# A minibinder for a loop-rich surface of phosphoribosylanthranilate isomerase

A protein surface built mostly from loops poses a mixed chemical problem. Its nonpolar side chains offer a partner something to bury, but they lie among polar groups and exposed backbone that are already well served by water. A binder has to cover the first kind of surface while accommodating the second.

The target here is N-(5'-phosphoribosyl)anthranilate isomerase from Methanomicrobiales, an enzyme of tryptophan biosynthesis. Its site includes the loop stretches H60 to L63, S81 to T85, V99 to P103 and G120 to L122, together with the strand residues V97, I112 and D114. All structures and binding effects described here come from computation, not from measurement.

Target sequence: MRVKICGITRPADAVLAEEAGADAIGVVMCSDSVRSVSVERAEEIFDAPGPFLTRVCVSHTTLLEDVKIMLDLHPDVIQLSMPLTLPENLPARLIRVAVPGQPIPPNADALIVDGSSGRGLLYDAEYAASLVRNSPIPVILAGGLHPGNVEEAIRRVHPAGVDVATGVEDSPGIKNEQKVRDFIRNAKGVTDD

Starting minibinder, 63 residues: MEKPIKEIDPDSEEFEEVAKELVEKLQERGYRVDLPFMLEFMKAYPNLNEDEVFEPFEYLKNN

The two are predicted to dock like this:
């Protein structure tokens, strides 16, 4: 199981995520989020861990100029919530958000889906599972995940990966070491039986 | 109830007028949106009604 730790705001938390066995880290930029960081902070966060960790710039922006700012950091992946039209031959992989009841976004390398529908519950596991079965590209499960529910979520949805932010924090943007380690251990301990 | 966006011809004056109205409503809520973005948003999510655009926008801002 692939694991992304999102909303990293401190270089020490990027190193923690890597040491705990994360496959990717997400840094929120150009957004009205308490987890949103400056370009300079994003550089510090991306420079701290070693070369094998995937770096994801995440934004809720409605502006193409903000995407250009993120691309100047040379991330491995950009993740965009809004349906911005992007040029072909983007110098990064693209994650888009699947919206229930709407067409799958075009030209994405992976989809992210919120299994909680903003309710903080794992109610939309059936929608997420149906998306996984029908999607031609990998689907990442997010929304309301934490160490206590991630195993069940994986067994019900069978995603290509899982994404977590608040479920492994002490406070907004501050990761809890034990929760990060427990989340990753529980996610990667799931077997295909 | 407002009609679904997919029932509005994207090349019509009505489509642009709806987009302008939605831009104003989103800007009143503090969102940084413009007309070109809203036209693309409406094309991307044709199954929304005009009065439903806030829910998906709030959903996307939290993911």
């Amino acid at each position: 199981m692939r694991v992304k730790i999102c909303g990293i705001t401190r270089p020490a938390d990027a190193v923690l995520a890597e040491e705990a066995g994360a496959d990717a880290i997400g840094v929120v930029m150009c957004s009205d989020s308490v987890r949103s960081v400056s370009v300079e902070r994003a550089e510090e966060i991306f420079d701290a861990p070693g070369p094998f960790l995937t770096r994801v710039c995440v934004s809720h922006t409605t502006l193409l100029e903000d995407v250009k700012i993120m691309l100047d950091l040379h991330p491995d992946v950009i993740q965009l919530s809004m349906p911005l039209t992007l040029p072909e031959n983007l110098p990064a992989r693209l994650i888009r958000v699947a919206v229930p009841g709407q067409p799958i976004p075009p030209n994405a390398d992976a989809l992210i889906v919120d299994g909680s529908s903003g309710r903080g519950l794992l109610y939309d596991a059936e929608y997420a599972a149906s998306l996984v079965r029908n999607s031609p590209i990998p689907v990442i499960l997010a929304g309301g995940l934490h160490p206590g529910n991630v195993e069940e979520a994986i067994r019900r949805v069978h995603p290509a990966g899982v994404d977590v932010a608040t479920g492994v924090e002490d406070s907004p943007g501050i990761k809890n070491e034990q929760k990060v380690r427990d989340f990753i251990r529980n996610a990667k301990g799931v077997t295909d039986d | 109830m407002e009609k679904p966006i997919k029932e509005i011809d994207p090349d019509s004056e009505e489509f642009e007028e709806v987009a302008k109205e939605l831009v104003e409503k989103l800007q009143e809520r503090g969102y940084r949106v413009d007309l070109p973005f809203m036209l693309e948003f409406m094309k991307a999510y044709p199954n929304l009604n005009e009065d439903e655009v806030f829910e998906p926008f709030e959903y996307l801002k939290n993911n």

At the outset, the binder's helix 2 lays F37, F41 and A44 against target P83. The following loop, from Y45 to L48, meets the target around Q102. Helix 3 and the C-terminus run past target M82, H60 and D114. Each round makes one or more replacements in the best design so far and is compared with that design.

## The binder's C-terminal end

Round 1 tries Y59I, and predicted binding is essentially unchanged. In helix 3 of the binder, Y59 rests against target P100 and D114 and forms a hydrogen bond to the D114 backbone. Isoleucine makes no lasting contact, and the backbone hydrogen bond from binder L60 to target H60 also disappears. The tyrosine's contacts apparently contribute little in this setting. The starting design is retained.

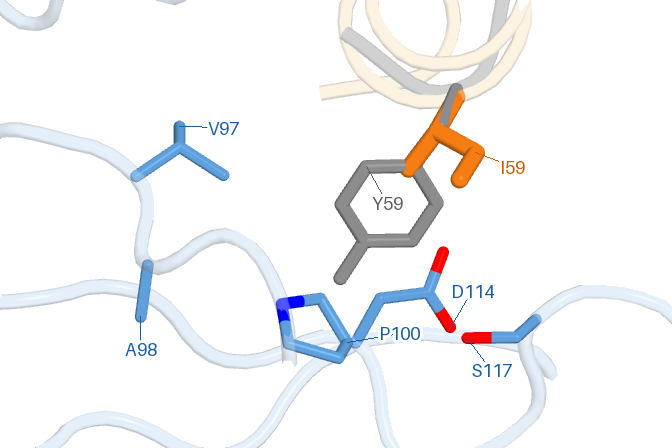
Y59I near target P100 and D114, with the old side chain in gray, the new one in orange and target residues in blue. Each close-up shows one of several predicted models, with close polar atoms joined by dashes; only those that persist from model to model count as bonds in the text.

In round 2, the replacement N63M is predicted to improve binding. The binder's terminal asparagine touches target D114 and forms a hydrogen bond with it. Methionine gives up that bond but stays against D114 and reaches the nonpolar strand residues V97 and I112. Covering these with a flexible hydrophobic chain plausibly outweighs the polar contacts lost, which include the bond between binder L60 and target H60. M63 is carried forward.

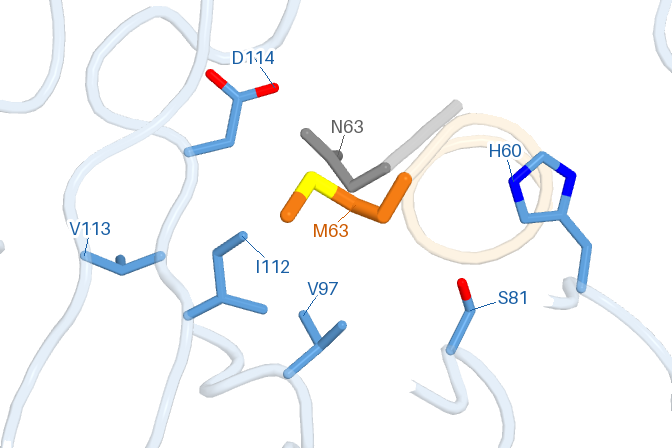
N63M beside target V97, I112 and D114.

## The surfaces around target P83 and D114

Round 3 introduces F37I, and the modelled interaction gets weaker. F37, in the binder's helix 2, lies across target T62, M82 and P83. The isoleucine variant cannot be placed reliably on the target, so its contacts are unknown. Since both residues are hydrophobic, the likely difference is shape: a short, branched chain cannot span the same surface as a flat ring. F37 stays.

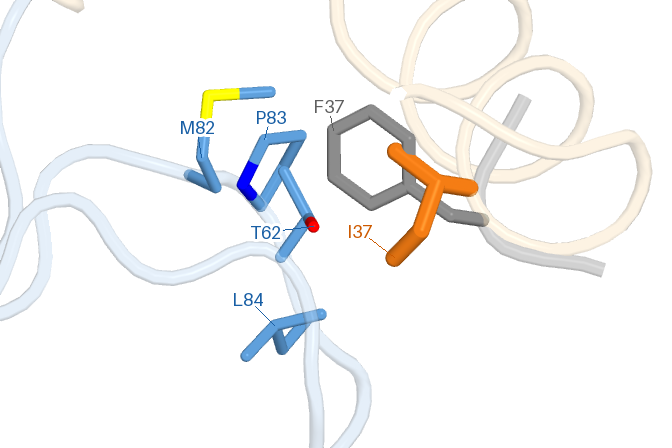
F37I with target T62, M82, P83 and L84.

With Y45R, the design in round 4 is expected to be a much weaker binder. Y45 sits in the binder loop after helix 2, touching target P83, V99 and Q102. No dependable binding geometry emerges for arginine. Those neighbours offer no negative charge to compensate for burying a positive one, which may add to the cost of losing the ring. The replacement is dropped.

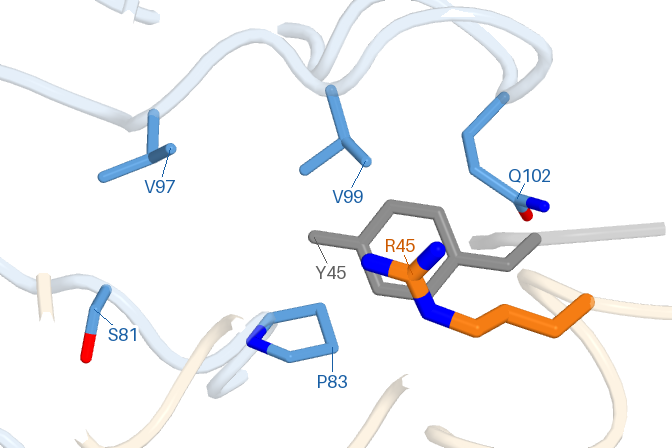
Y45R among target P83, V99 and Q102.

Round 5 tests Y59H and leaves the modelled interaction about as strong as before. Histidine trades the tyrosine's packing and backbone hydrogen bond at target D114 for a contact with target S117. Elsewhere, binder V33 meets target T62, while binder L60 and M63 lose touch with target V99 and I112, respectively. As in round 1, the design seems able to do without this tyrosine, but nothing is gained and Y59 remains.

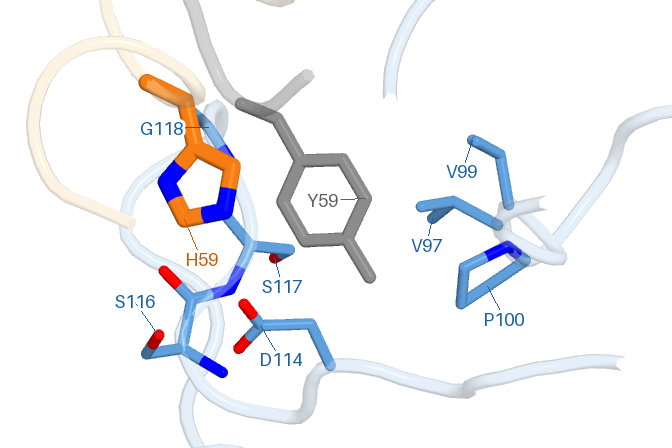
Y59H in the vicinity of target D114 and S117.

Y45Q, in round 6, gives a poorer predicted binder. Where the binder's tyrosine covers target P83, V99 and Q102, glutamine leaves the position of the whole binder uncertain. Glutamine is neutral, so charge cannot be the whole explanation for round 4. Both results suggest that this spot needs the broad aromatic face of tyrosine, which is kept.

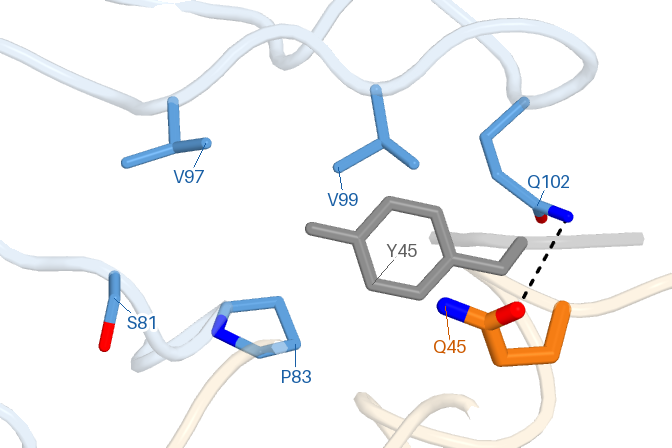
Y45Q with target P83, V99 and Q102 around it.

Round 7 makes the replacement E40T, with no appreciable effect on predicted binding. E40, on the binder's helix 2, forms a hydrogen bond to target T85, whereas the shorter threonine only grazes P83 and T85. A hydrogen bond near solvent often adds little, because water can satisfy both partners, and that may be the case here. The best design so far keeps E40.

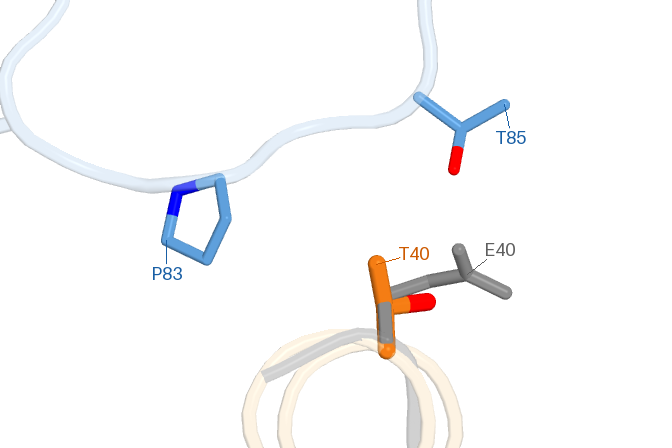
E40T next to target P83 and T85.

Round 8 combines F37L, P46A, F57R and N62Q, and the set is predicted to impair binding severely. Beforehand, binder F37 covers target T62, M82 and P83, F57 shares T62 and M82, P46 rests on target P103, and N62 just brushes target H60. The variant has no trustworthy placement. Removing both rings from the surface around M82 is a plausible cause, but the effects of the individual replacements cannot be separated. None is adopted.

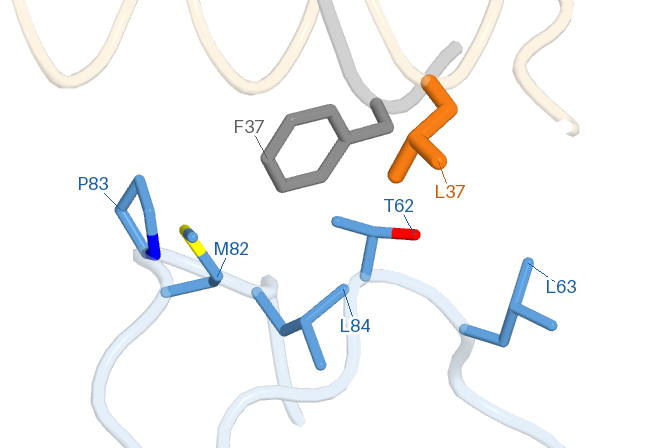
F37L near target T62, M82 and P83, with the variant superimposed on the earlier design's pose.

## Helix 3 and the preceding loop

After P56L in round 9, the modelled interaction gets much stronger. The proline in the binder's helix 3 has no persistent contact with the target, while leucine reaches target V99. Binder F41 also gains contact with target M82, N47 with target Q102, and Y59 forms a hydrogen bond to target D114. Against this, binder L60 leaves target V97 and V99, and K61 loses its backbone hydrogen bond to target H60.

Leucine probably helps in two ways. It supplies nonpolar surface opposite a valine, and it restores the backbone NH that proline lacks, which could steady the helix. L56 joins M63 in the best design so far.

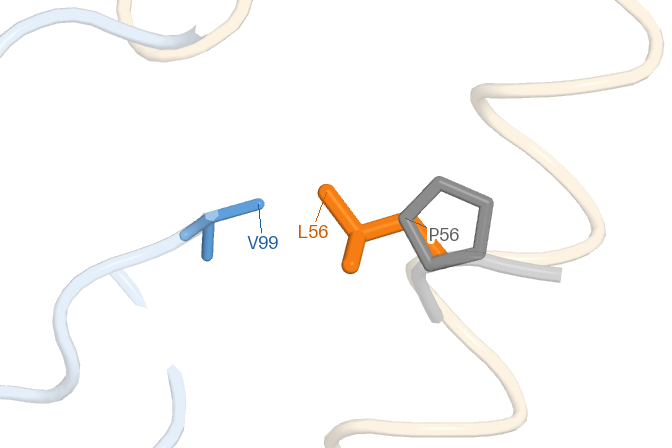
P56L facing target V99.

Round 10 tries Y59N, which is expected to make a weaker binder. The tyrosine's packing and hydrogen bond with target D114 vanish, and asparagine finds no stable partner. Binder L60 and M63 both lose their packing against target S81, although L60 regains target V97 and the hydrogen bonding to target H60 shifts. Isoleucine and histidine were tolerated before L56 was present, so the loss may reflect the changed surroundings or asparagine's weak preference for helices. Y59 is retained.

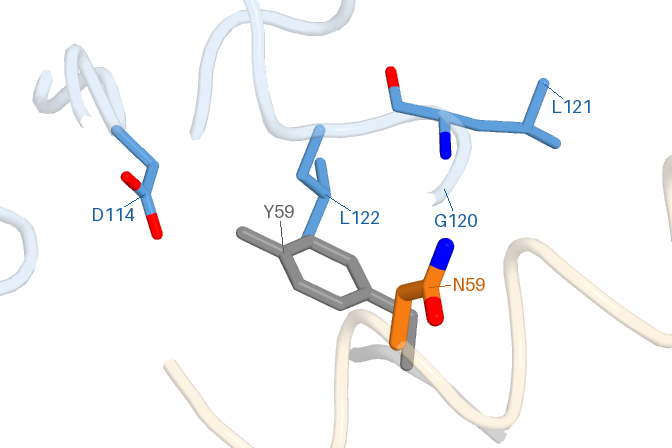
Y59N with target D114, G120, L121 and L122.

L60G, the replacement in round 11, yields a far poorer predicted binder. The binder's L60 nestles against target S81 and M82, and its backbone forms hydrogen bonds to target H60 and S81. Glycine keeps only the bond to H60, and neighbouring Y59 and K61 lose contacts too. Binder R32 gains a salt bridge to target D66, but this and other new contacts do not compensate. Glycine probably leaves a gap and loosens the end of the helix. Leucine stays.

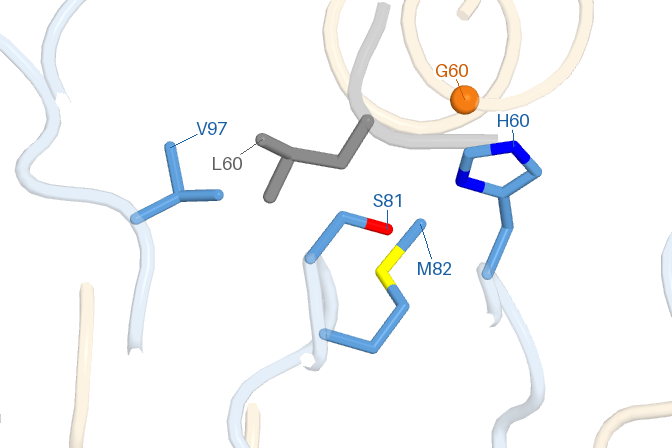
L60G beside target H60, S81, M82 and V97.

In round 12, P46N is predicted to impair binding sharply. The proline in the binder's loop lies against target P103. Asparagine exchanges that contact for a backbone hydrogen bond to target Q102, while binder N47 stops packing on Q102 and L60 picks up target V97. These small shifts do not fully explain so large an effect. Proline may also hold the loop in a suitable shape, and it is kept.

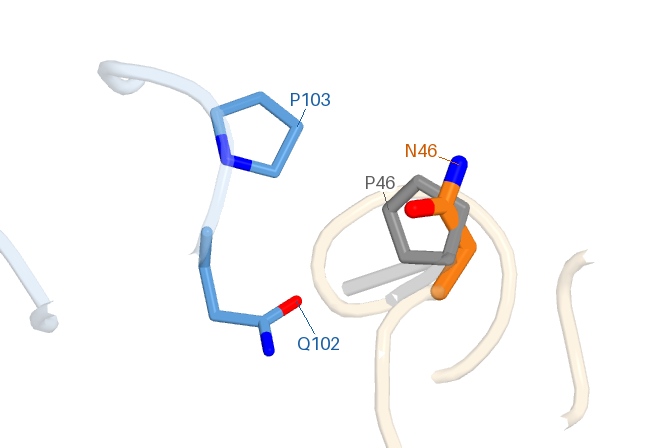
P46N alongside target Q102 and P103.

## The M82 patch and its surroundings

Round 13 brings together E40K, Y45V, K61T and M63Q, and the modelled interaction gets much weaker. Binder K40 lacks the glutamate's bond to target T85, and V45 keeps target Q102 but no longer covers P83 or V99. Binder T61 still bonds to target H60 but loses M82, while Q63 keeps target V97 and loses S81. Binder F37 and A44 also come away from target P83, and F41 from M82. The pattern suggests a general loosening over the nonpolar patch, with no single replacement shown to be responsible. The set is discarded.

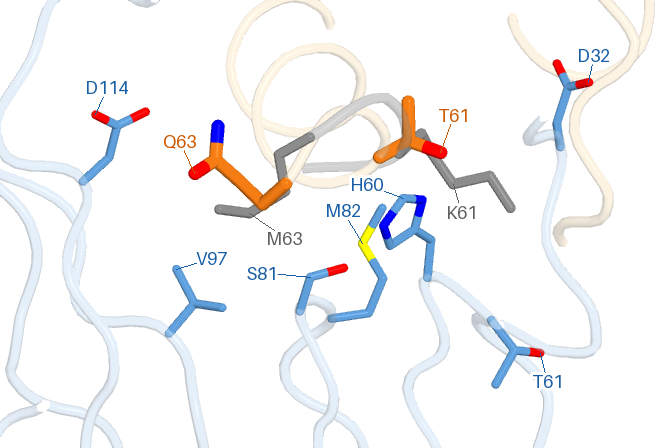
K61T and M63Q near target H60, S81, M82 and V97.

With L60M in round 14, the design is expected to be a much weaker binder. Methionine preserves the leucine's packing against target S81 and M82 and adds V97, but the backbone hydrogen bond to S81 is lost. So are the contacts of binder F41 with target M82, F57 with target T62, and K61 with the target's H60 backbone. Glycine also lost the S81 bond, which suggests that leucine's particular shape seats the nearby backbone. A side chain can touch more residues and still fit less well. L60 remains.

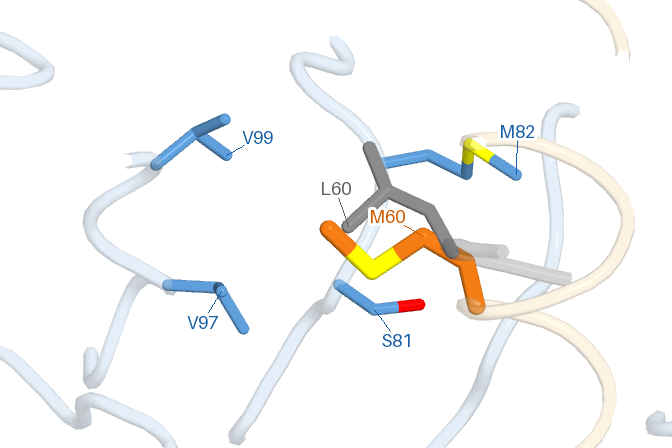
L60M with target S81, M82, V97 and V99.

Round 15 applies F37L, F41R, N47D and K61R, producing a far poorer predicted binder. In the best design so far, F37 and F41 cover target M82 and P83, N47 forms hydrogen bonds with target G101 and Q102, and K61 engages target H60 and M82. The variant's position on the target is unresolved. Stripping aromatic cover and placing a charge over a nonpolar surface could account for this, though no replacement is tested alone. All are dropped.

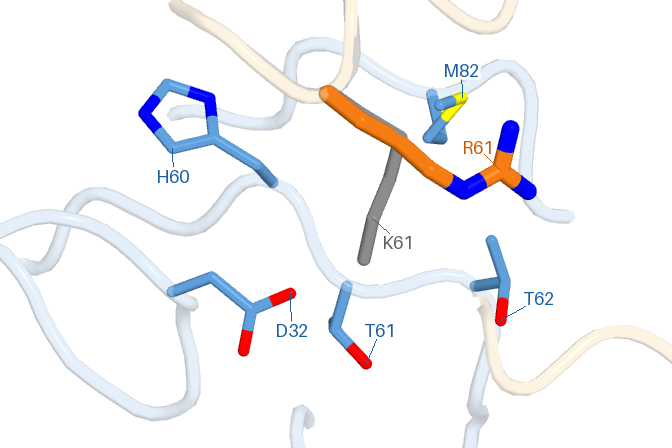
K61R near target D32, H60 and M82, with the variant overlaid on the earlier design's pose.

Round 16 combines E21K, R32E, F54V and Y59N, and together they are predicted to improve binding. Binder positions 21 and 54 have no regular target contact before or after. Binder E32 keeps the arginine's backbone hydrogen bond to target T62 and adds packing against target L63. Binder N59 gives up the tyrosine's contacts with target D114, instead bonding to the backbone of target L121 and touching L122. Binder E55 now meets L121, and L56 meets both leucines, while the bond from binder L60 to target H60 and the packing of M63 on target S81 are lost.

Engaging these target leucines is a plausible source of the gain. Y59N alone was unfavorable in round 10, so its effect may depend on its companions, or they may outweigh it. All four replacements are carried forward.

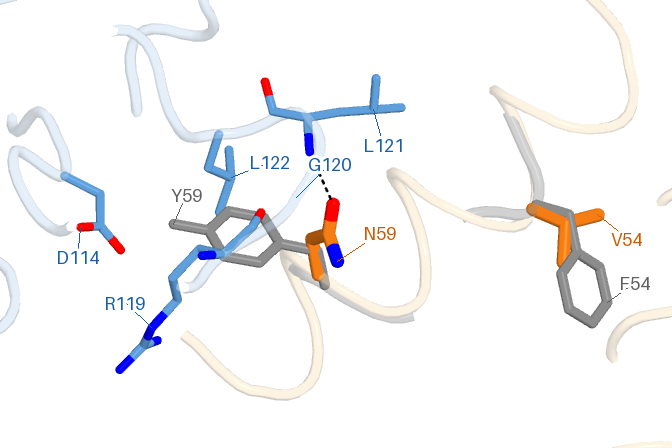
Y59N and F54V with target D114, G120, L121 and L122.

Under F37S, F41I, E55W and K61M in round 17, the modelled interaction gets far weaker. Binder S37 bonds to the backbone of target T62 but leaves M82, P83 and L84, and I41 keeps P83 but loses M82. Binder W55 extends the glutamate's contact with target L121 across R119 to L122, while M61 stays with target H60 and M82. Binder L56 and N59 lose their links to L121. The added tryptophan surface does not appear to offset these losses, although the individual effects are unknown. The set is not kept.

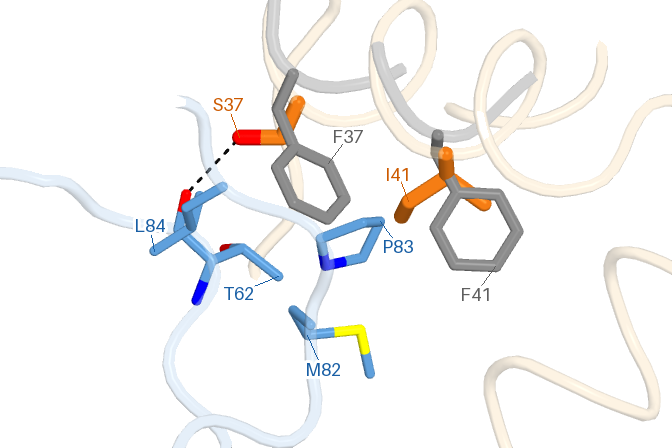
F37S and F41I opposite target T62, M82, P83 and L84.

## What the target asks of a binder

The best design overall comes from round 16 and carries E21K, R32E, F54V, P56L, Y59N and N63M. It is expected to be a much stronger binder than the starting design, and its interface is predicted with confidence.

Final sequence: MEKPIKEIDPDSEEFEEVAKKLVEKLQERGYEVDLPFMLEFMKAYPNLNEDEVVELFENLKNM

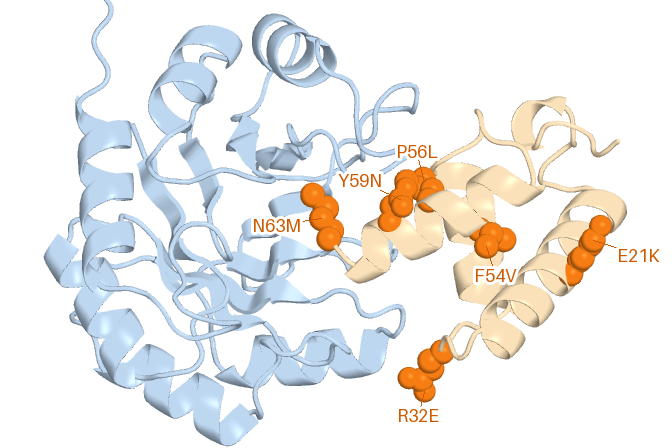
The final complex, with the target in pale blue, the binder in pale orange and side chains that differ from the start as orange spheres.

The predictions favor aromatic cover over target T62, M82, P83 and V99, supplied by binder F37, Y45, F41 and F57. The evidence is direct for F37 and Y45, whereas F41 and F57 are changed only in combinations. They also favor proline at binder position 46 against target P103, and leucine at 60 beside target M82, with its backbone bonded to S81.

Further along the site, the predictions favor nonpolar side chains: leucine at binder position 56 against target V99, L121 and L122, and methionine at 63 against V97. Binder positions 40 and 59 are more tolerant, though asparagine at 59 appears in an improved design only with its round 16 companions. The changes to avoid are shrinking the central rings, making them polar or charged, and assuming that any hydrophobic residue can stand in for another.